A binder for this site on a STAS/SEC14 domain-containing protein from Cytophagales faced a mixed chemical problem. Aromatic and aliphatic side chains lay among charged groups and loop backbone, so a partner had to cover greasy surface while compensating the polar atoms for any water it displaced.

The target sequence: MLLASPTPLVDISYRPDLHIVVVRWLGVTTDEETRRVYRQLGALPEPLCRFWLLDARRRPSSSPAVTNWIFDVLAPQLAQRLGGPIYLSYLISPSHLAAAESFQQESNAAGGLRLPYRLNYASQEGDATEWLLQAQQTEAAGAAQSVADPLPAIS

The starting design, a 65-residue minibinder: MTEQEKRLEELMRIFLEPDYAPPTEEDAETLLIILGKRLFTYGVLTPEQEEAAKAFFRFIAKARQ

A model of the two together, with the target as the first chain:
Amino acid sequence: MLLASPTPLVDISYRPDLHIVVVRWLGVTTDEETRRVYRQLGALPEPLCRFWLLDARRRPSSSPAVTNWIFDVLAPQLAQRLGGPIYLSYLISPSHLAAAESFQQESNAAGGLRLPYRLNYASQEGDATEWLLQAQQTEAAGAAQSVADPLPAIS
Amino acid sequence: MTEQEKRLEELMRIFLEPDYAPPTEEDAETLLIILGKRLFTYGVLTPEQEEAAKAFFRFIAKARQ
């Protein structure tokens, strides 16, 4: 299902069968266009979705300013508003994945760091998607356990 | 030099130089965040940054035994 996008350089769609938002960069975006894309993802009225597949194979690297804004400002705000971390599964070129392999292992091990986001990198779309589906299953298992073990009510 | 660059240099010393300072879990978390952002921005890490990431992995694995 195609969703509204702030630029013709980026396609945004939703997979209702998977509960995943799919973002595909078709070309280079400016910093301002990139910020508008991420704001749009956080502002989608329905369906509310914290599981994002980001096809960045055709996008050059981001600026440091945009990177800092995404992870220091946007992701914490969205995680608080949406009630859980944002899962970002990036589909990237194989040359970039080779550089990221040991870091990807360390990022996965950081699951106990309680970041407002979780990152994944893959070179195959199926692998990028599977990571998001596994994250959903892990959350569903944790939510079932949390419901069975009552938490303090804040009203 | 930015504050983030200064912090990264300090963290790299903590994880790469023997006996400089004992790493803490907070140091490991901060290093992960900073290197993750650099990888996201540039698509690569320097050889020294890759070595620091390996040292971080060893620290986390040991701490969680």
């Amino acid at each position: 299902m195609l969703l509204a996008s702030p630029t013709p350089l980026v396609d945004i769609s939703y997979r209702p069968d998977l509960h995943i938002v799919v973002v595909r960069w078709l070309g280079v975006t400016t910093d301002e266009e990139t910020r508008r894309v991420y704001r749009q993802l956080g502002a989608l009225p329905e369906p509310l979705c914290r599981f994002w597949l980001l096809d960045a194979r055709r996008r050059p690297s981001s600026s440091p300013a945009v990177t800092n804004w995404i992870f220091d400002v946007l992701a914490p705000q969205l995680a608080q508003r949406l009630g859980g971390p944002i899962y970002l599964s990036y589909l990237i070129s194989p040359s970039h994945l080779a550089a990221a392999e040991s870091f990807q292992q360390e990022s996965n091990a950081a699951g106990g760091l309680r970041l407002p986001y979780r990152l994944n990198y893959a070179s195959q779309e199926g692998d990028a998607t599977e990571w998001l589906l596994q994250a959903q299953q892990t959350e569903a298992a944790g939510a079932a356990q949390s419901v069975a073990d009552p938490l303090p009510a804040i009203s | 030099m930015t504050e983030q660059e200064k912090r990264l240099e300090e963290l790299m010393r903590i994880f790469l130089e023997p006996d400089y300072a004992p790493p803490t879990e907070e140091d490991a978390e901060t290093l992960l965040i900073i290197l993750g952002k650099r990888l996201f921005t540039y698509g690569v890490l320097t050889p020294e940054q890759e070595e620091a990431a390996k040292a971080f992995f060893r620290f986390i694995a040991k701490a969680r035994q």

Nothing here was measured at the bench; all structures and binding effects were computational predictions.

In the starting model, the binder's second helix did most of the touching. Its L32, L35 and L39 gathered around target F103, its F40 lay against target F71 and Y90, and its K37 and T41 supplied polar bonds. Each mutant was built on the best design so far, the incumbent, and compared with it.

The first mutant changed F to L at position 40, V to M at 44 and K to E at 54. Binder F40 had rested against target T67, I70, F71 and Y90, while the other two had no steady partners. This variant was predicted to bind far less avidly than the incumbent. It could not be placed reliably on the target. Losing the aromatic ring was a plausible cause, though the three substitutions could not be separated.

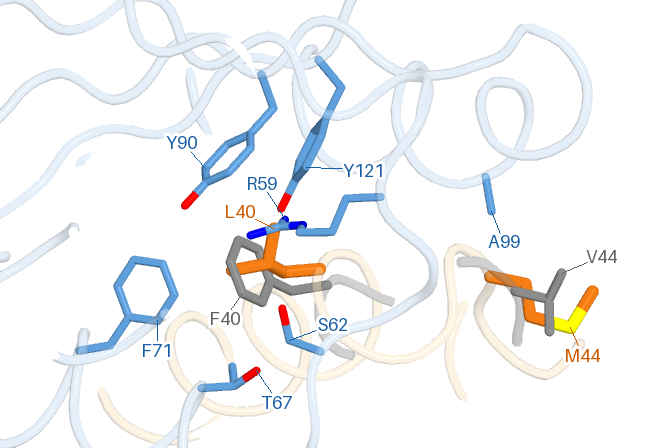
F to L at 40 and V to M at 44 near target F71, Y90 and A99, with old side chains gray, new ones orange and target residues blue. The close-ups each come from a single predicted structure, whose polar contacts are dashed; a bond that most other predictions lack is treated as absent in the text.

Next came L to A at position 45, in the loop after the second helix, where the leucine had only grazed target F103. After this substitution, the binder showed a large loss in predicted affinity, and its position became uncertain. So light a contact hardly explained that; perhaps the leucine also braced the binder's own loop.

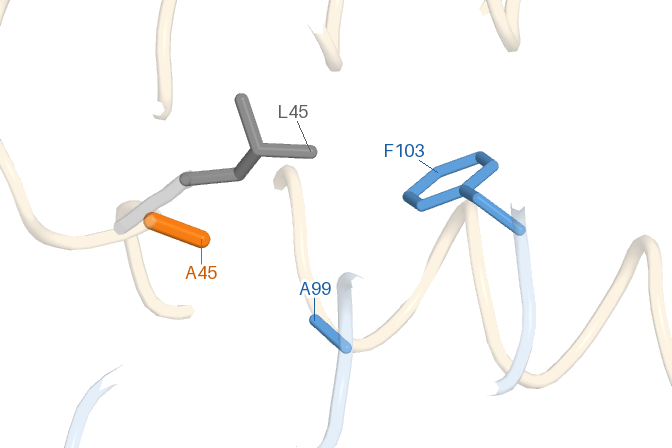
L to A at 45, with target A99 and F103.

E to I at position 29 replaced a second-helix glutamate that leaned on target L113. With isoleucine there, the modelled association seemed to hold. The new side chain touched the same leucine, so extra greasiness apparently bought nothing, and the incumbent kept its glutamate.

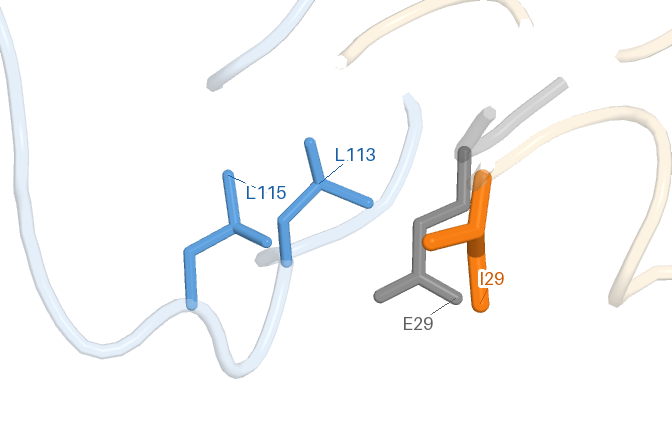
E to I at 29, with target L113 and L115.

Another mutant paired K to H at position 37 with T to L at 41. Binder K37 had touched target T67, hydrogen-bonded to N68 and formed a salt bridge with D72. Binder T41 had lain against target S63 and P64, with a hydrogen bond to T67 and a backbone one to S62. With both installed, the design was predicted to be a far inferior binder. No dependable complex emerged. Histidine is shorter than lysine and mostly neutral, and leucine has no hydroxyl, so either could have disrupted this polar network.

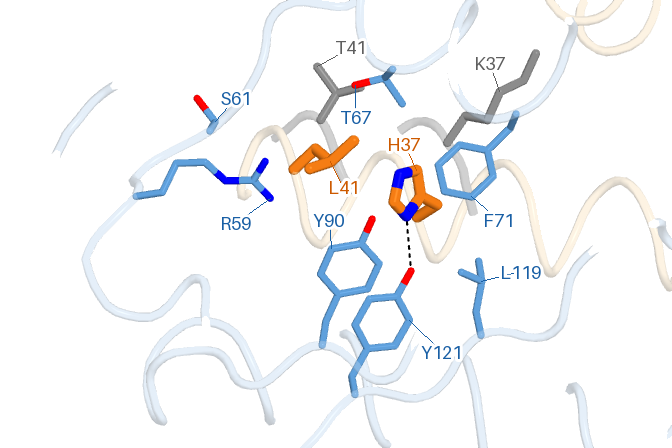
K to H at 37 and T to L at 41, with target S61, T67, F71 and Y90.

G to F at position 43 came with F to K at 56. The loop glycine had brushed target H96, and the third-helix phenylalanine had no consistent target contact. The pair was flagged as probably far looser than the incumbent, with no settled placement. Glycine permits backbone turns that other residues resist, so loop strain was one possibility, and disturbed packing within the binder another.

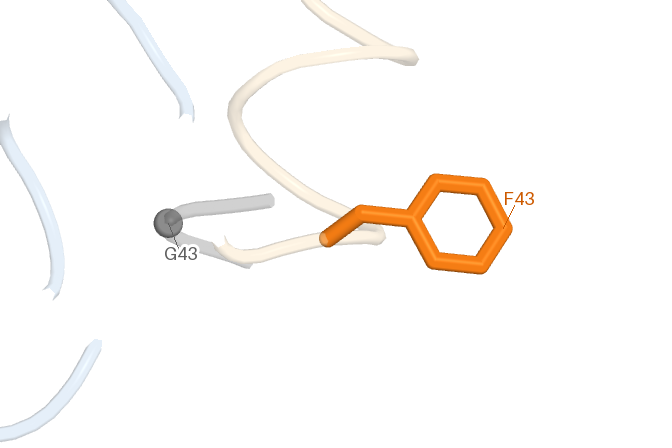
G to F at 43, overlaid on the earlier design's pose, with no target residue near enough to draw.

Then came G to A at position 36, K to T at 37 and F to N at 57. Binder G36 had skimmed target F103 and Y121, binder K37 had bonded to target N68 and D72, and binder F57 had leaned on target E106. The variant was judged likely to bind much less avidly, and its docking was unresolved. Both replacements for K37 removed its charge, which suggested that the salt bridge mattered, but neither was tested alone.

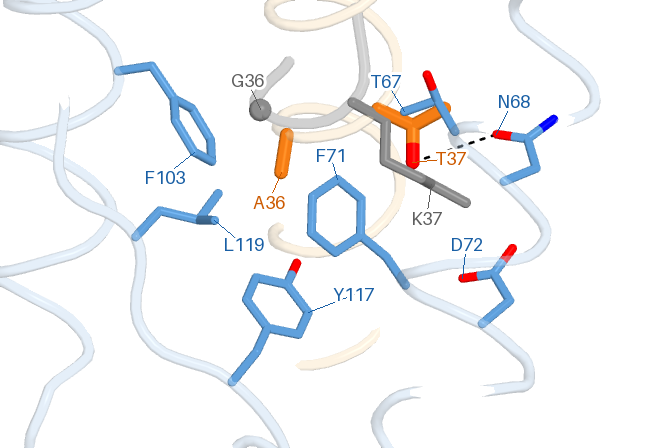
G to A at 36 and K to T at 37, with target N68, D72 and F103.

Q to E at position 4 and V to E at 44 added two acids. The first-helix glutamine had just reached target N68, and the loop valine had no regular partner. After these substitutions, the binder showed a gain in computed affinity and became the incumbent. The contacts did not explain why: binder E4 sat near the like-charged target D72, and binder E44 still touched nothing consistently on the target.

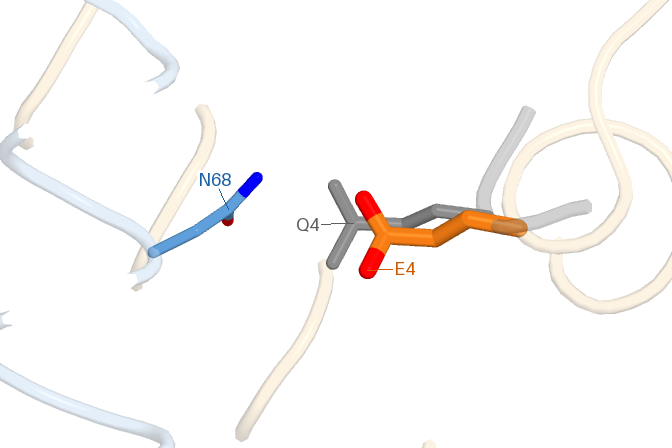
Q to E at 4, with target N68.

F to W at position 59 enlarged a third-helix ring that had no lasting contact with the target. The predicted association seemed unchanged. Tryptophan found no steady partner either, presumably leaving its extra surface unused, and it was not kept.

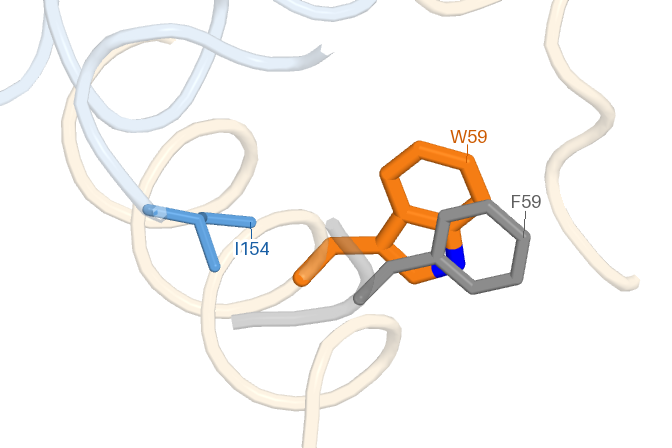
F to W at 59, with target I154.

The next mutant combined L to Y at position 32, F to Q at 40 and R to G at 64. Binder L32 had covered target F103, S107 and L113, binder F40 had met target T67, F71 and Y90, and binder R64 had lightly touched target A110 to G112. With these installed, the design proved a much poorer binder in the calculations, lacking a clear bound arrangement. A polar amide was probably ill suited to the aromatic patch, although the other substitutions may have contributed.

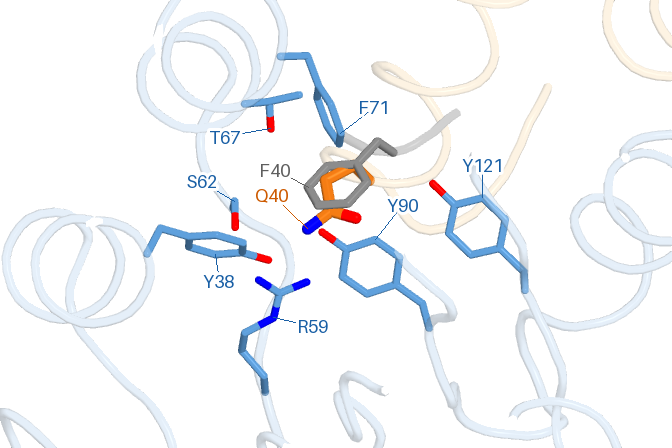
F to Q at 40, with target T67, F71 and Y90.

F to R at position 40 changed only that ring, the one against target T67, F71 and Y90. This one came back as probably far looser than the incumbent, with no trustworthy placement. Here the effect belonged to a single position. Burying a charge is costly, but the leucine and glutamine mutants fared badly too, so the simplest shared inference was that this patch preferred a large, flat, nonpolar ring.

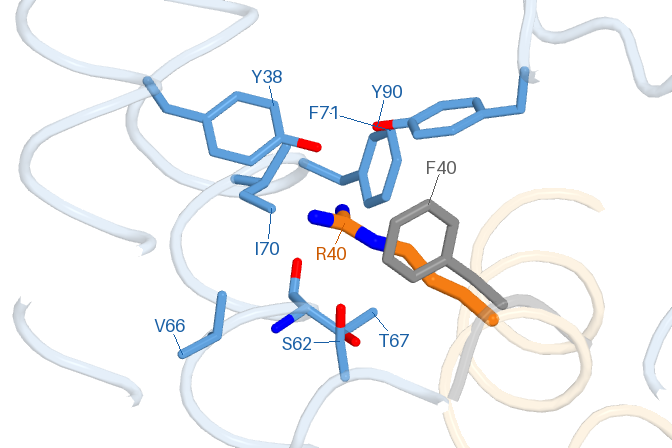
F to R at 40, overlaid on the earlier design's pose, with target T67, I70, F71 and Y90.

T to S at position 2, L to G at 32 and I to K at 33 followed. Binder T2 had no steady partner, binder L32 lay on target F103, S107 and L113, and binder I33 rested on target L115. The variant was expected to bind more avidly than the incumbent, and replaced it. Binder K33 kept the contact with target L115 and added a salt bridge to D72, a natural double role for a hydrocarbon stem with a charged tip. Binder G32 made only glancing contact, but binder L45 and F56 now pressed on target F103, and binder A61 on target A110. The bridge, the repacking or both may have helped.

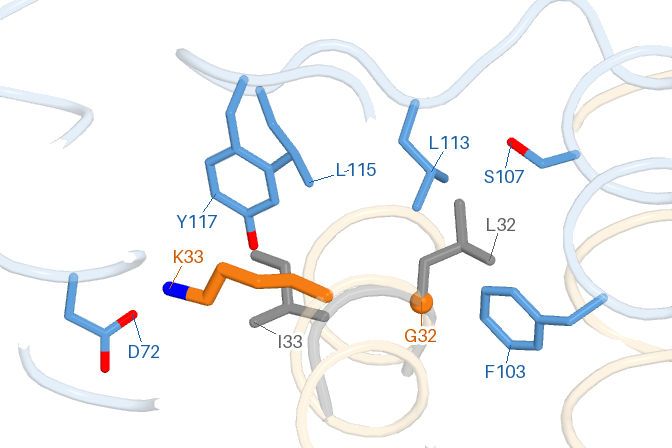
L to G at 32 and I to K at 33, with target D72, F103, L113 and L115.

F to A at position 56 removed the ring that had just settled against target F103. After this substitution, the binder showed a large gain in predicted affinity and took over as incumbent. The alanine had no steady target contact, but binder K54 now lay against target E106, with which binder R58 formed a salt bridge. Meanwhile binder L35 eased off target F103, and binder R64 lost a hydrogen bond to the backbone of target G111. Removing bulk probably let the third helix seat differently, a reminder that a side chain can touch the target and still be in the way.

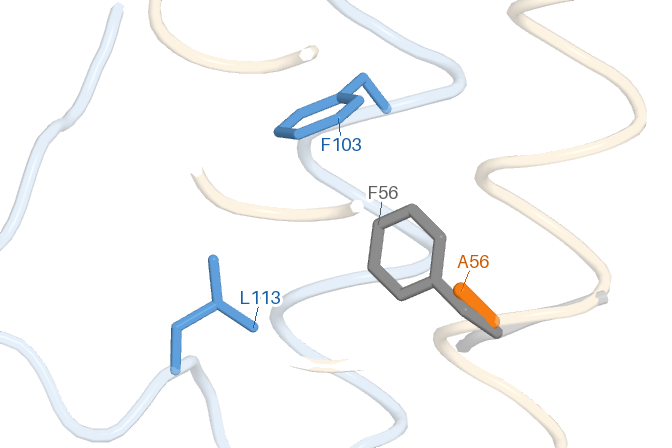
F to A at 56, with target F103 and L113.

L to E at position 35 and L to R at 39 altered two second-helix leucines. The first had grazed target F103, and the second had covered target A100 and F103. With these substitutions, the modelled association seemed to deteriorate sharply, and no convincing complex formed. Charged groups on this nonpolar patch would likely have shed water for little in return.

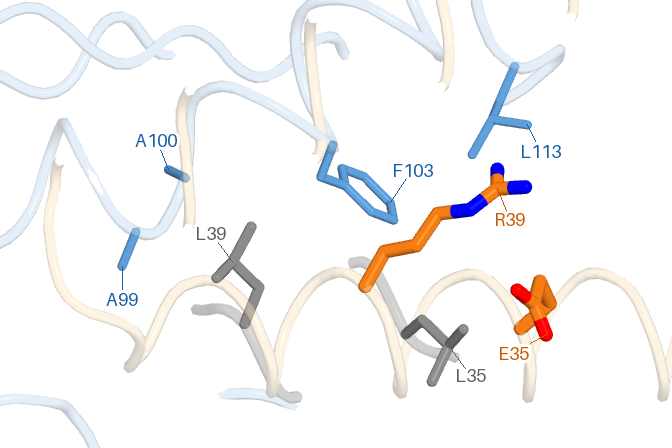
L to E at 35 and L to R at 39, overlaid on the earlier design's pose, with target A100 and F103.

F to V at position 57 was paired with R to I at 64. By now binder F57 spanned target F103, E106, S107, A110 and L113. Binder R64 hydrogen-bonded to the backbone of target A110 and G112, and lay against target R114 despite their like charges. With both installed, the design was computed to be a far inferior binder, with no reliable fit. Valine lacks the ring's reach and an isoleucine side chain cannot donate hydrogen bonds, so the third helix may have lost two anchors.

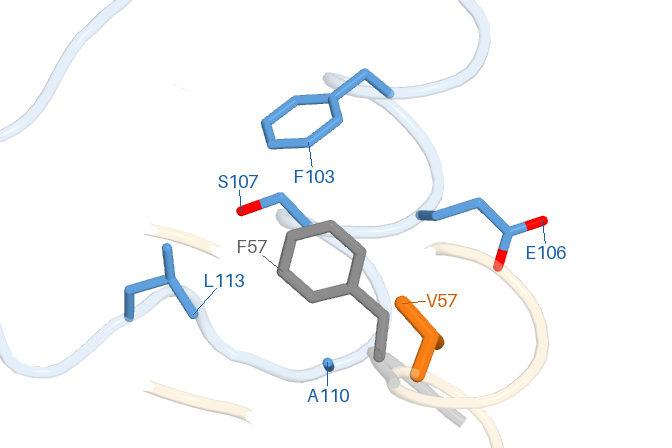
F to V at 57, overlaid on the earlier design's pose, with target F103, E106, A110 and L113.

Another mutant carried E to L at position 29 and R to K at both 58 and 64. Binder E29 and R58 had formed salt bridges with target R114 and E106, respectively, while binder R64 held the target backbone. The trio was flagged as probably looser than the incumbent. Binder L29 touched target L113 and R114 without a bridge, binder K58 lost its partner, and binder K64 merely brushed target A109 to G111. Other third-helix packing slipped too. The lost polar bonds were a likely cause: lysine keeps arginine's charge but lacks its broad fan of hydrogen-bond donors.

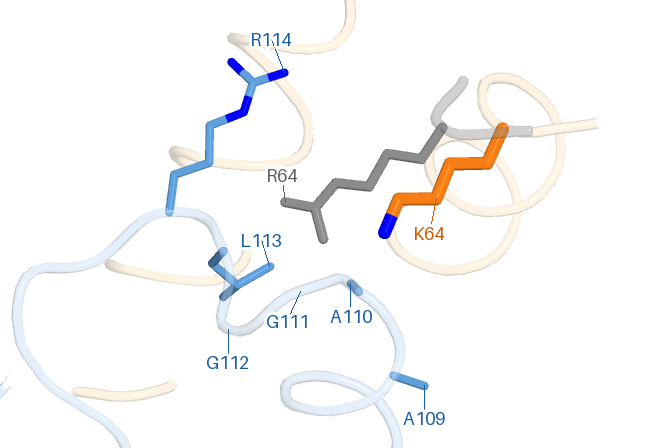
R to K at 64, with target A109 through R114.

K to T at position 54 shortened a side chain that rested on target E106. This variant was likely to bind about as well as the incumbent, and was not adopted. Threonine kept that contact, suggesting that the charge was dispensable, although binder F40 and T41 lost their packing on target S62 and S63, respectively.

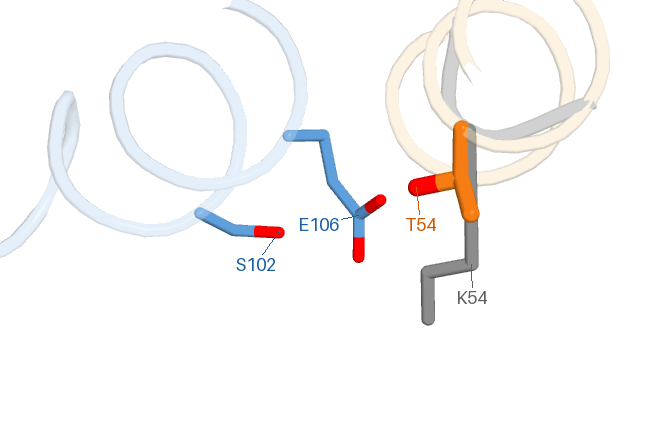
K to T at 54, with target S102 and E106.

E to L at position 4 and E to S at 50 removed two acids, one near target D72 and the other just touching target A99. After these substitutions, the binder showed a loss in predicted affinity. Neither new residue engaged the target steadily, and binder F40 lost contact with target S62. Relieving a like-charge pairing might have been expected to help, so the contacts offered no clear explanation.

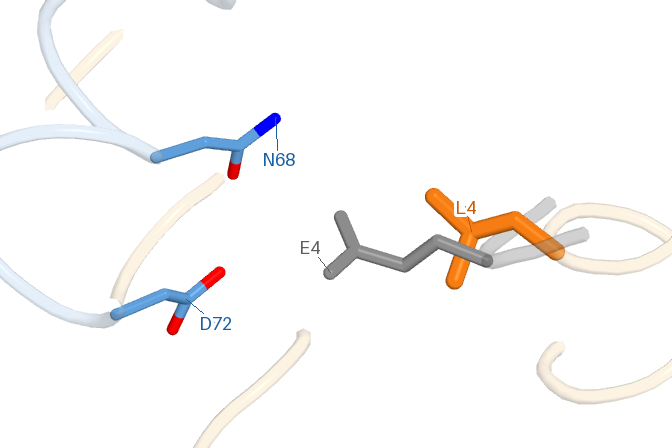
E to L at 4, with target N68 and D72.

The best design overall was therefore the incumbent established by F to A at position 56. It also carried T to S at 2, Q to E at 4, L to G at 32, I to K at 33 and V to E at 44. Its interface was modelled with confidence, and it was predicted to bind far better than the starting design.

Its sequence: MSEEEKRLEELMRIFLEPDYAPPTEEDAETLGKILGKRLFTYGELTPEQEEAAKAAFRFIAKARQ

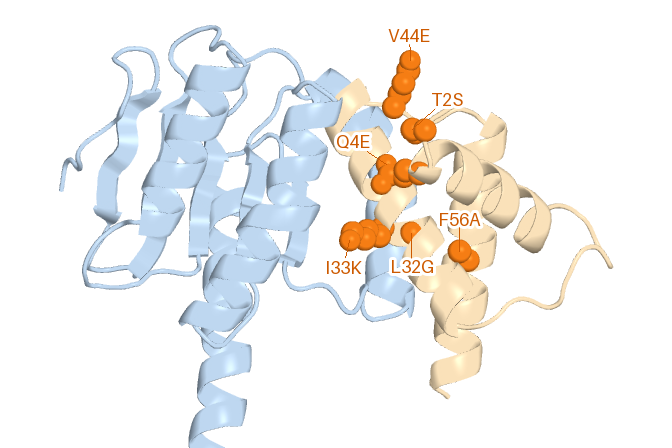
The final complex, with the target pale blue, the binder pale orange and side chains that differ from the start as orange spheres.

The predictions favored a binder with two aromatic anchors: F40 against target F71 and Y90, and F57 across target F103 and its neighbors. Leucines at binder positions 39 and 45 completed the nonpolar cover of target F103. Around these, the favored design set K33 and K37 against target D72, T41 against target T67, E25 and E29 against target R114, R58 against target E106, and R64 against the backbone of target A110 and G112. Those polar roles rested on modelled contacts and combined substitutions, so they were less certain than the preferences isolated at positions 40, 45 and 56.

The clearest things to avoid were giving up the ring at binder position 40, trimming the leucine at 45 and keeping a bulky ring at 56, where alanine was strongly preferred. More tentatively, the predictions favored keeping charges away from positions 35 and 39, retaining glycine at 43, and choosing arginine over lysine at 58 and 64.